User: How does a nanobody grip a surface where greasy side chains lie among charged and polar ones? My target is the transcription elongation factor GreA/GreB C-terminal domain-containing protein from Flavobacteriales.

Target sequence: MKNLKPIILLSEYQELRDLIKRNPNESKQLSEELDRAIVIKEEELNKKIIRVGSEVEFEVVKTKTKMKIQLVLPEESNLKAQKVSIFAPLGTALIGFSENDEVEWDMPGGKMLLKILKVSNEHLEI

Starting nanobody: QVQLVESGGGSVQAGGSLRLSCAASGKTYSISAMGWFRQAPGKEREGVAALEVYLGIPYYADSVKGRFTVSLDNAKNTVYLQMNSLKPEDTALYYCAAGTGGSGGWGSLSSYYYWGQGTQVTVSA

This is the structural model for those sequences.
């Protein structure tokens, strides 16, 4: 059950909506997630919130498998470099959540629970 | 707008091996699973194998476990199906598919939005 709502900075929410409008077939899951998002102003931004560009370490709760990825815009996606598009189900599951949150990722084998271990945003301008 | 092109089909005697390839092109960034389905004459299309692309987790139908291996070459956006110890009942048209793989399970047709044209595999006794 997804009780948590993603938290998205207003300016980035607007940019993501523009991106969704230009890519409607590829962004359905992201659009649904943004429909439920809490939109905040920069003054309310916590540096542990996952945003485009964030480096995220997480654990698959069931298997204890750990991964580290960077959340990126679709055209920057690179599986070898662990750069995950916000349009991918994994990217959509992470955006707007924070360290210690548990989120659902919709996998071929079923829904997986992820524990967000670390978010690094120090390379981002805000 | 993902395009999938299969190759590697053919005829082989029972006990033989084939390797299928599926090259993906286009806007692949929304894809989190790639898989193989097959359809024999008079039968419904069924899931054979699938791969979740970020963790590399494979899924197999019980009928092919231990004989088939699915793998991904990230640099080429190409998924492979290595088919060993082939049996006549493996004869079918094999389709590559791509999508999220989540809704309805890995072998559900509804979890895959893009499909190739198919490549024939024929296994003679």
């Amino acid at each position: 059950m997804k009780n948590l709502k993603p938290i998205i900075l207003l300016s980035e929410y607007q940019e993501l909506r523009d991106l969704i409008k230009r890519n409607p077939n590829e962004s359905k899951q992201l659009s649904e997630e943004l429909d439920r998002a809490i939109v905040i102003k920069e003054e309310e931004l916590n540096k542990k919130i996952i945003r485009v560009g964030s480096e995220v370490e997480f654990e698959v709760v069931k298997t204890k498998t750990k991964m580290k990825i960077q959340l990126v815009l679709p055209e920057e996606s690179n599986l070898k470099a662990q750069k995950v598009s916000i349009f991918a189900p994994l990217g959509t599951a992470l955006i707007g959540f924070s360290e210690n949150d548990e989120v659902e990722w919709d996998m071929p084998g079923g829904k997986m629970l992820l524990k967000i271990l670390k978010v690094s945003n120090e390379h981002l301008e805000i | 707008q993902v395009q999938l092109v299969e190759s590697g089909g053919g005829s082989v005697q029972a006990g033989g091996s084939l390797r299928l390839s599926c090259a993906a092109s286009g806007k692949t960034y929304s894809i989190s699973a790639m898989g193989w389905f097959r359809q024999a004459p008079g039968k419904e299309r069924e899931g054979v194998a699938a791969l979740e692309v970020y963790l590399g987790i494979p899924y197999y139908a019980d009928s092919v476990k231990g004989r088939f291996t699915v793998s991904l070459d990230n640099a080429k956006n190409t998924v492979y199906l290595q088919m060993n110890s082939l049996k006549p009942e493996d004869t079918a048209l094999y389709y590559c598919a791509a999508g999220t793989g989540g809704s309805g399970g890995w072998g559900s047709l509804s979890s895959y939005y893009y499909w190739g044209q198919g490549t024939q595999v024929t296994v003679s006794a």

Advisor: It has to cover the nonpolar patches while giving any polar group it buries a partner to replace water. All structures and binding effects here are computed, and none is measured. Numbering runs sequentially along each chain, without an antibody scheme. Each step makes replacements in the best nanobody so far, the parent.

User: In the binder's CDR1, Ser30 touches target Glu26, and in CDR2, Leu55 touches target Met67 and Trp105. Can I order serine 30 to phenylalanine with leucine 55 to phenylalanine without worrying about losing binding?

Advisor: Yes, predicted binding holds steady, and the parent stays. Phe30 reaches target Asn23, Glu26, Pro74 and Phe87, and Phe55 adds target Leu90. However, binder Tyr29 loses its hydrogen bond to target Asn23 and its contact with Phe87, so gains and losses may cancel.

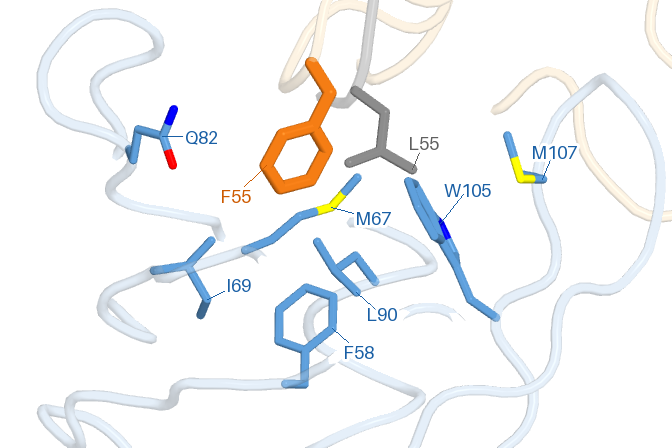
Leucine 55 to phenylalanine near target Met67, Leu90 and Trp105, with the old side chain gray, the new one orange and target residues blue. Dashes in these pictures mark polar contacts in a single prediction; the text counts only contacts that most of the models share.

User: Ser30 still sits against target Glu26, then. Before I put serine 30 to isoleucine on the order sheet, does it hurt binding?

Advisor: No, it is predicted to be essentially neutral, and is not kept. Ile30 touches only the same glutamate, while binder Tyr29 loses its hydrogen bond to target Asn23. The extra carbon apparently finds little new to cover.

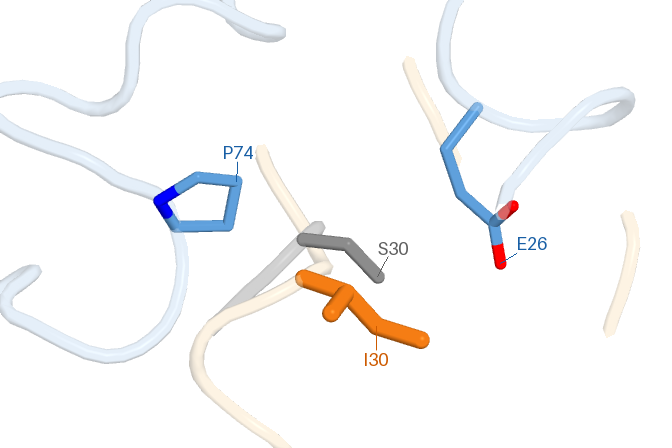
Serine 30 to isoleucine near target Glu26 and Pro74, with the old binder laid onto the new pose.

User: Binder Tyr29 hydrogen-bonds to target Asn23 and touches Glu26, Pro74 and Phe87. Glu52, in CDR2, lies against target Trp105, Met107 and Pro108. Good or bad for binding: tyrosine 29 to leucine with glutamate 52 to isoleucine?

Advisor: Very bad, by prediction, so the parent stays. No reliable bound arrangement emerges. Both replacements remove polar groups and change shape, and either could be responsible.

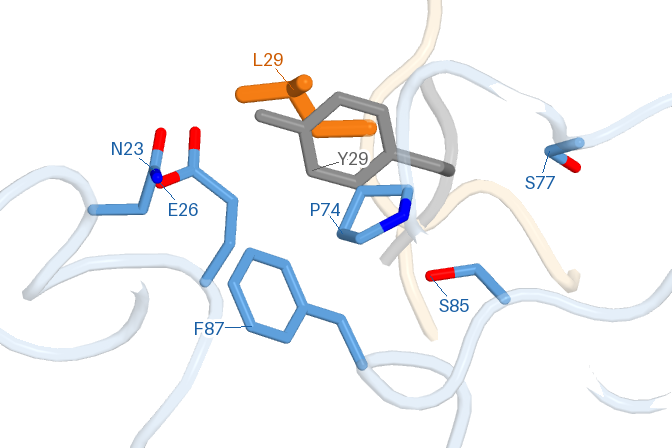
Tyrosine 29 to leucine near target Asn23, Glu26, Pro74 and Phe87.

User: In CDR3, Trp106 rests on target Pro108 and shares a backbone hydrogen bond with it, while binder Ser30 touches target Glu26. Does serine 30 to phenylalanine with tryptophan 106 to isoleucine compromise binding relative to the parent?

Advisor: No, it is a large predicted improvement and becomes the parent. The pose shifts. Phe30 lies against target Asn23, Glu26, Pro74 and Phe87, while Ile106 only grazes Pro108. Binder Tyr29 trades target Asn23 and Phe87 for Glu75, and binder Ser32 and Ala50 gain target Ala88 and Pro108, respectively. The new ring may fill a nonpolar patch while losing tryptophan lets the binder resettle, but neither replacement can be credited alone.

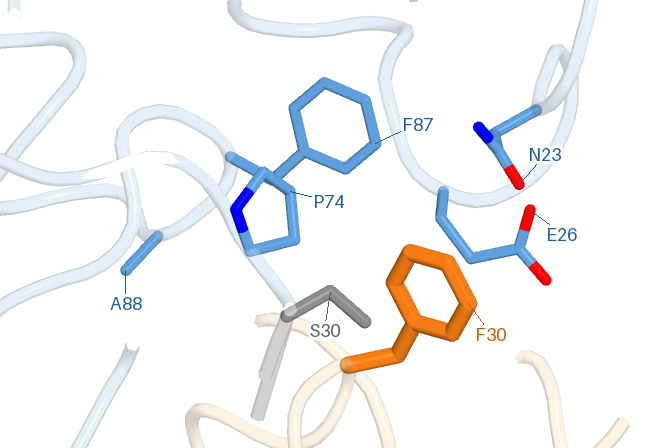
Serine 30 to phenylalanine near target Asn23, Glu26, Pro74 and Phe87.

User: Binder Ile106 hardly reaches target Pro108. True or false: with isoleucine 106 to phenylalanine, the nanobody no longer binds as well as the parent.

Advisor: False; it is predicted to bind about as well, and isoleucine stays. Phe106 also just brushes Pro108, though binder Ile57 gains target Trp105. The ring seems to find no surface of its own to cover.

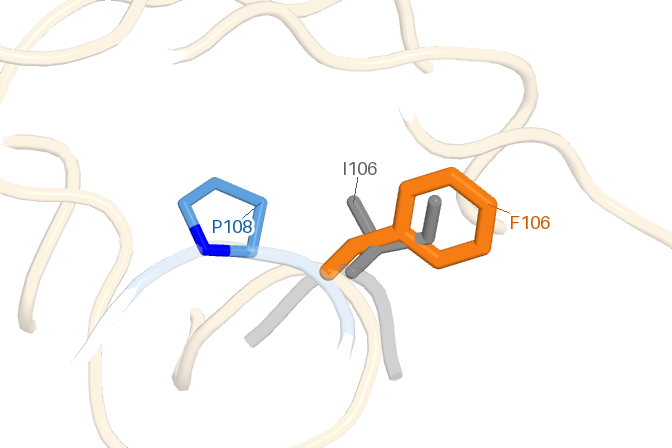
Isoleucine 106 to phenylalanine near target Pro108.

User: Tyr113, in CDR3, leans on Asn25 and Glu26 in a target helix. Is the interaction likely to be reinforced by tyrosine 113 to arginine?

Advisor: No, it is predicted to be undermined, so tyrosine stays. Arg113 keeps target Asn25 and forms a salt bridge with Glu26. But binder Gln1 and Tyr114 lose their hold on that glutamate, and binder Gly105 loses a backbone hydrogen bond to target Gly109. An exposed salt bridge competes with water and may not repay those losses.

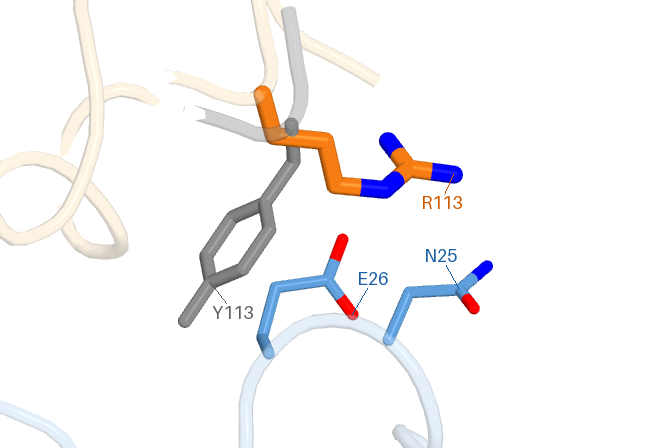
Tyrosine 113 to arginine near target Asn25 and Glu26.

User: Ile57, in CDR2, touches target Met107. Can I order isoleucine 57 to phenylalanine without risking binding?

Advisor: Yes, computed binding is about level, and the parent is unchanged. Phe57 reaches target Trp105 and Met112 as well as Met107. The ring appears to be tolerated, but the contacts don't explain why wider coverage brings no gain.

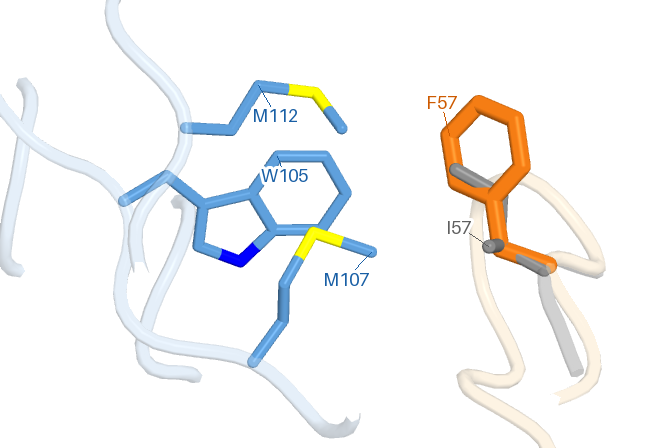
Isoleucine 57 to phenylalanine near target Trp105, Met107 and Met112.

User: Binder Glu52 contacts target Trp105 and Met107, and binder Leu55 contacts target Met67 and Trp105. Before I list glutamate 52 to leucine with leucine 55 to isoleucine, does the pair hurt binding?

Advisor: Yes, predicted binding suffers badly, and the pair is dropped. No dependable pose is found. Both variants that make Glu52 hydrophobic end this way, hinting that it matters despite its greasy neighbours. Each carries a second replacement, though, and here isoleucine's branching near the backbone could also disturb the loop.

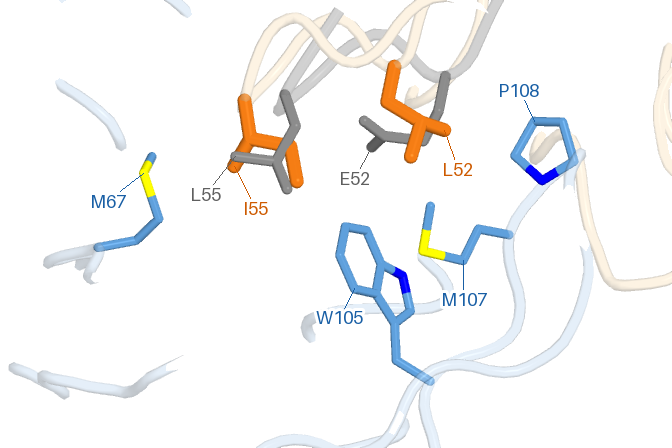
Glutamate 52 to leucine and leucine 55 to isoleucine near target Met67, Trp105, Met107 and Pro108.

User: Ser32, in CDR1, sits against target Ala88. Good or bad for binding: serine 32 to lysine?

Advisor: Very bad in the prediction, so serine stays. The variant has no convincing placement on the target. A long, charged side chain probably finds neither room nor a partner in this largely nonpolar spot.

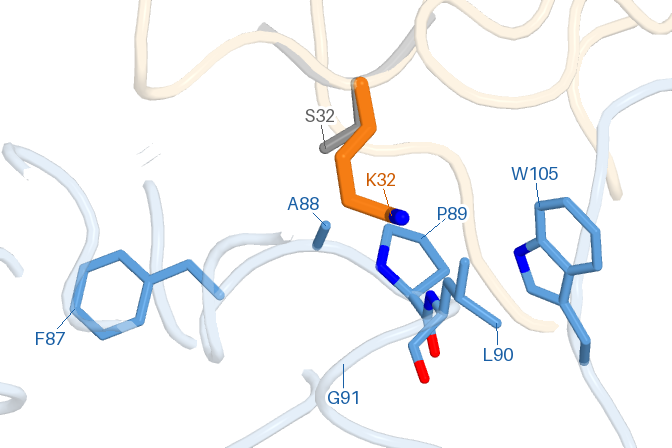
Serine 32 to lysine near target Ala88, Pro89 and Leu90, with the variant laid onto the parent's pose.

User: Tyr54, in CDR2, nestles against target Leu79, Val84 and Ala88 and hydrogen-bonds to the backbone of Ser85. Does tyrosine 54 to tryptophan compromise binding?

Advisor: Yes, it weakens predicted binding and is not kept. Trp54 touches target Asn78, Leu79, Lys83, Val84 and Leu90, but gives up Ala88 and the Ser85 bond. Binder Val53 also loses target Leu79. The larger ring probably cannot reproduce tyrosine's fit and hydroxyl anchor.

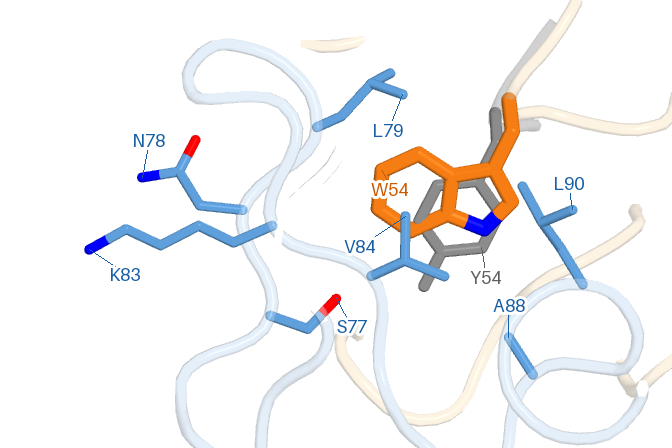
Tyrosine 54 to tryptophan near target Leu79, Val84, Ala88 and Leu90.

User: Binder Ile106 still only skims target Pro108. True or false: with isoleucine 106 to valine, the nanobody binds less well than the parent.

Advisor: False; it is predicted to bind better, and this becomes the parent. Val106 makes the same glancing contact, so the contacts don't explain the gain. Nor is there a simple size trend, since phenylalanine matches isoleucine.

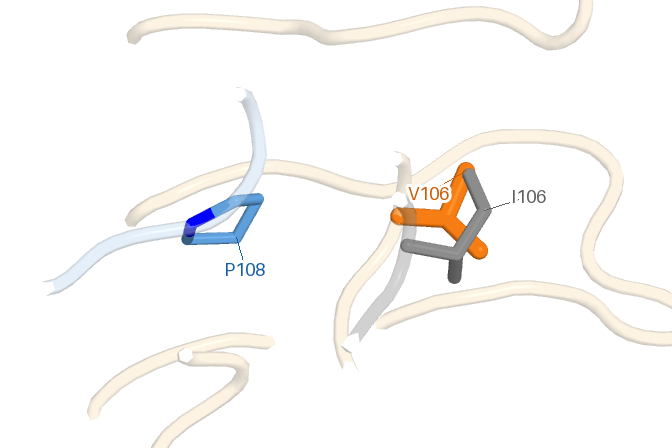
Isoleucine 106 to valine near target Pro108.

User: Gly104, in CDR3, lightly brushes target Asp106, Met107, Gly109 and Gly110. Is the interaction likely to be reinforced by glycine 104 to serine?

Advisor: No, it is likely left as is, and glycine stays. Ser104 has no lasting target contact. Binder Gly102 and Ser103 gain backbone hydrogen bonds to target Met107 and Gly110, respectively, while Ser103 loses its backbone bond to target Asp106. The loop seems to exchange one set of bonds for a comparable one.

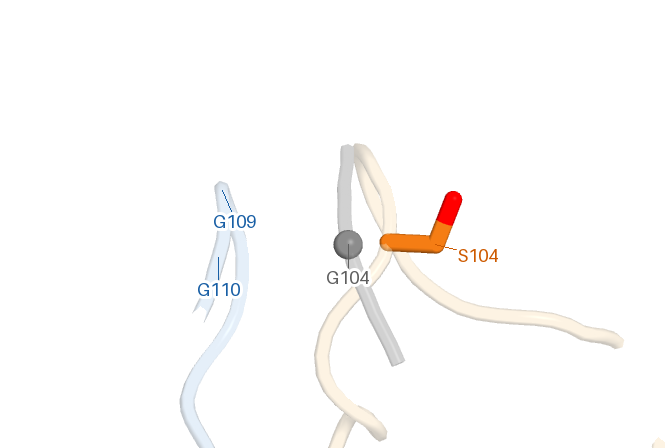
Glycine 104 to serine near target Gly109 and Gly110.

User: Tyr59, in CDR2, covers target Pro108 and Gly109. Can I order tyrosine 59 to aspartate without worrying about binding?

Advisor: No, predicted binding drops sharply, so tyrosine stays. Asp59 touches the same residues, but binder Ala33 and Ala50 lose target Pro108 and binder Glu52 loses target Met107, despite some gains elsewhere. Aromatic rings stack well on proline, whereas a short carboxylate probably covers it poorly and is costly to strip of water.

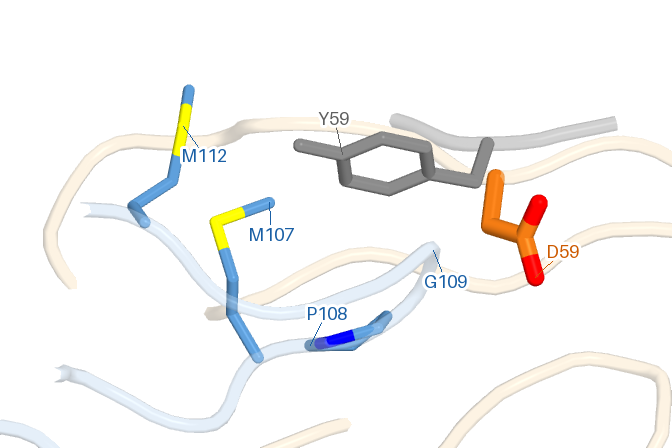
Tyrosine 59 to aspartate near target Met107, Pro108 and Gly109.

User: Binder Leu55 still touches target Met67 and Trp105. Before I put leucine 55 to phenylalanine on the sheet by itself, does it hurt binding?

Advisor: No, it is predicted to help, and it joins the parent. Phe55 keeps both contacts and adds target Ile69 and Gln82, while binder Gln1 gains a hydrogen bond to target Asn23. The ring probably fills this mostly hydrophobic patch more fully. In the first step's neutral pair it reaches target Leu90 instead, so its value may depend on the pose.

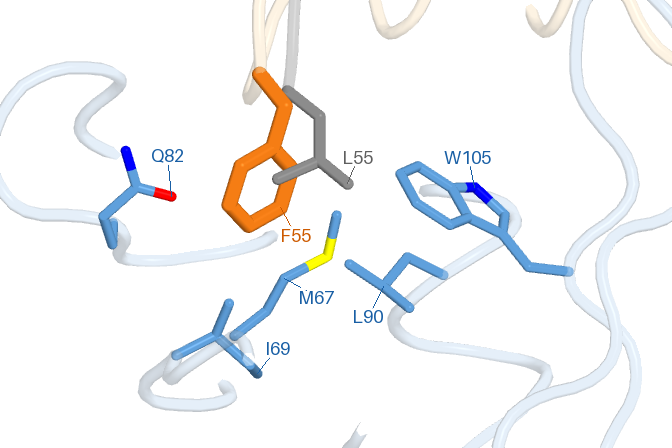
Leucine 55 to phenylalanine near target Met67, Ile69, Gln82 and Trp105.

User: Binder Tyr54 retains target Leu79, Val84, Ala88 and the Ser85 backbone bond. Good or bad for binding: tyrosine 54 to arginine?

Advisor: Very bad, as modelled, and it is discarded. Arg54 touches target Leu79 and Val84 and hydrogen-bonds to Ser77 and the backbones of Asn78, Leu79 and Lys83. Yet it abandons Ala88 and Ser85, and binder Gln1 and Tyr29 lose hydrogen bonds. The new bonds probably cannot pay for losing the ring's fit and partly burying a charge.

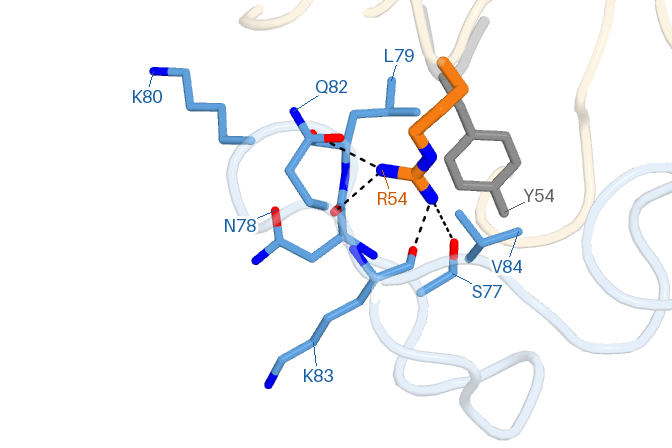
Tyrosine 54 to arginine near target Ser77, Asn78, Leu79, Lys83 and Val84.

User: Binder Phe55 spans target Met67, Ile69, Gln82 and Trp105. Does phenylalanine 55 to glycine compromise binding?

Advisor: Yes, severely, according to the prediction, so phenylalanine stays. Gly55 scarcely reaches target Trp105. Binder Glu52 and Ile57 gain hydrogen bonds to target Trp105 and Gly109, respectively, but these apparently cannot offset an uncovered hydrophobic patch and a potentially floppier loop.

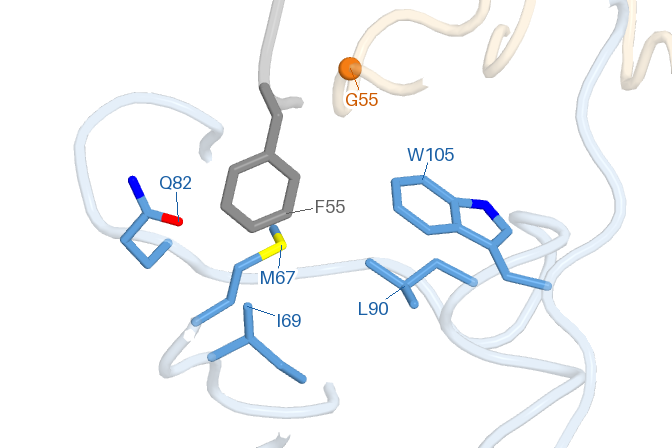
Phenylalanine 55 to glycine near target Met67, Ile69, Gln82 and Trp105.

User: Binder Tyr29 touches target Pro74 and Glu75, hydrogen-bonding to the latter. Binder Phe30 meets target Asn23, Glu26, Pro74 and Phe87. True or false: with tyrosine 29 to histidine and phenylalanine 30 to methionine, the nanobody no longer matches the parent's binding.

Advisor: True, it is predicted to bind less well, and the parent stays. His29 keeps both neighbours but loses the hydrogen bond. Met30 loses target Asn23, and binder Gln1 loses its bonds to target Asn23 and Glu26. Shorter reach at 29 or the missing ring at 30 could be the cause.

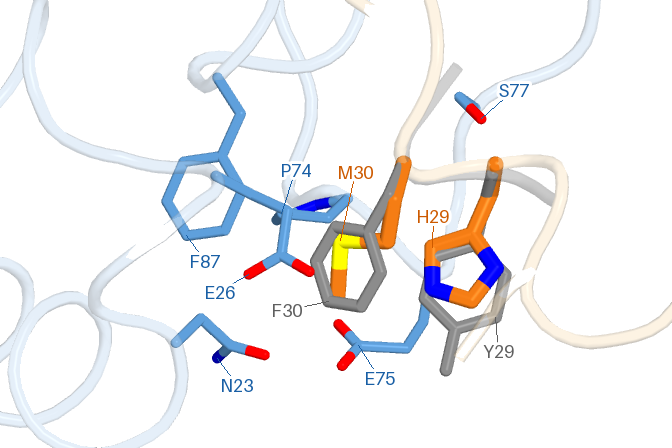
Tyrosine 29 to histidine and phenylalanine 30 to methionine near target Asn23, Glu26, Pro74, Glu75 and Phe87.

User: Binder Tyr54 still lies against target Leu79, Val84 and Ala88, bonded to the Ser85 backbone. Is the interaction likely to be reinforced by tyrosine 54 to valine?

Advisor: No, the prediction has it undermined, so tyrosine stays. Val54 reaches only target Val84, and binder Tyr29 loses its bond to target Glu75. Larger, charged and smaller substitutes all lose Ala88 and Ser85, suggesting that this site suits tyrosine's particular shape and hydroxyl.

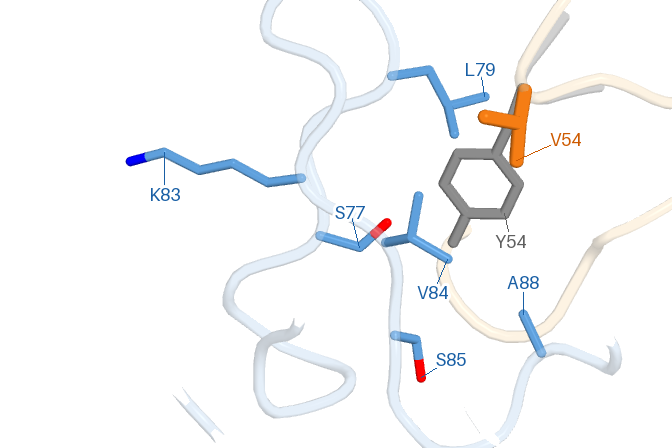
Tyrosine 54 to valine near target Leu79, Val84, Ser85 and Ala88.

User: Which design comes out best, and what does this target want?

Advisor: The best carries serine 30 to phenylalanine, leucine 55 to phenylalanine and tryptophan 106 to valine. It is predicted to bind far better than the start, with a confidently modelled interface.

Final nanobody: QVQLVESGGGSVQAGGSLRLSCAASGKTYFISAMGWFRQAPGKEREGVAALEVYFGIPYYADSVKGRFTVSLDNAKNTVYLQMNSLKPEDTALYYCAAGTGGSGGVGSLSSYYYWGQGTQVTVSA

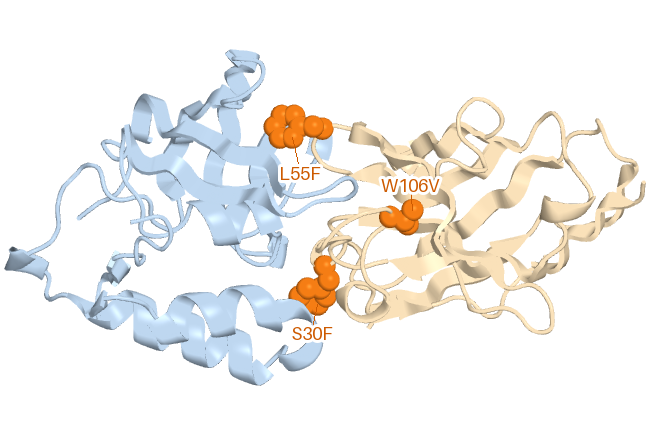
The whole final complex, with the target pale blue, the binder pale orange and side chains that differ from the start as orange spheres.

Advisor: The predictions favor well-fitted aromatic rings in CDR2: Tyr54 against target Leu79, Val84 and Ala88 with a bond to the Ser85 backbone, Phe55 over target Met67, Ile69 and Trp105, and Tyr59 on target Pro108. In CDR1 they favor Tyr29 bonded to target Glu75 and Phe30 against target Pro74 and Phe87, though that evidence comes from paired replacements. Binder Gln1, Tyr113 and Tyr114 surround target Glu26, and valine does best of the residues tried at binder position 106.

They favor keeping binder Ser32 small and, more tentatively, retaining Glu52. They disfavor introducing charge at binder positions 32, 54, 59 and 113, resizing Tyr54, or stripping the side chain from 55. Extra contacts, even hydrogen bonds or a salt bridge, bring no predicted benefit here when they displace a well-fitted ring.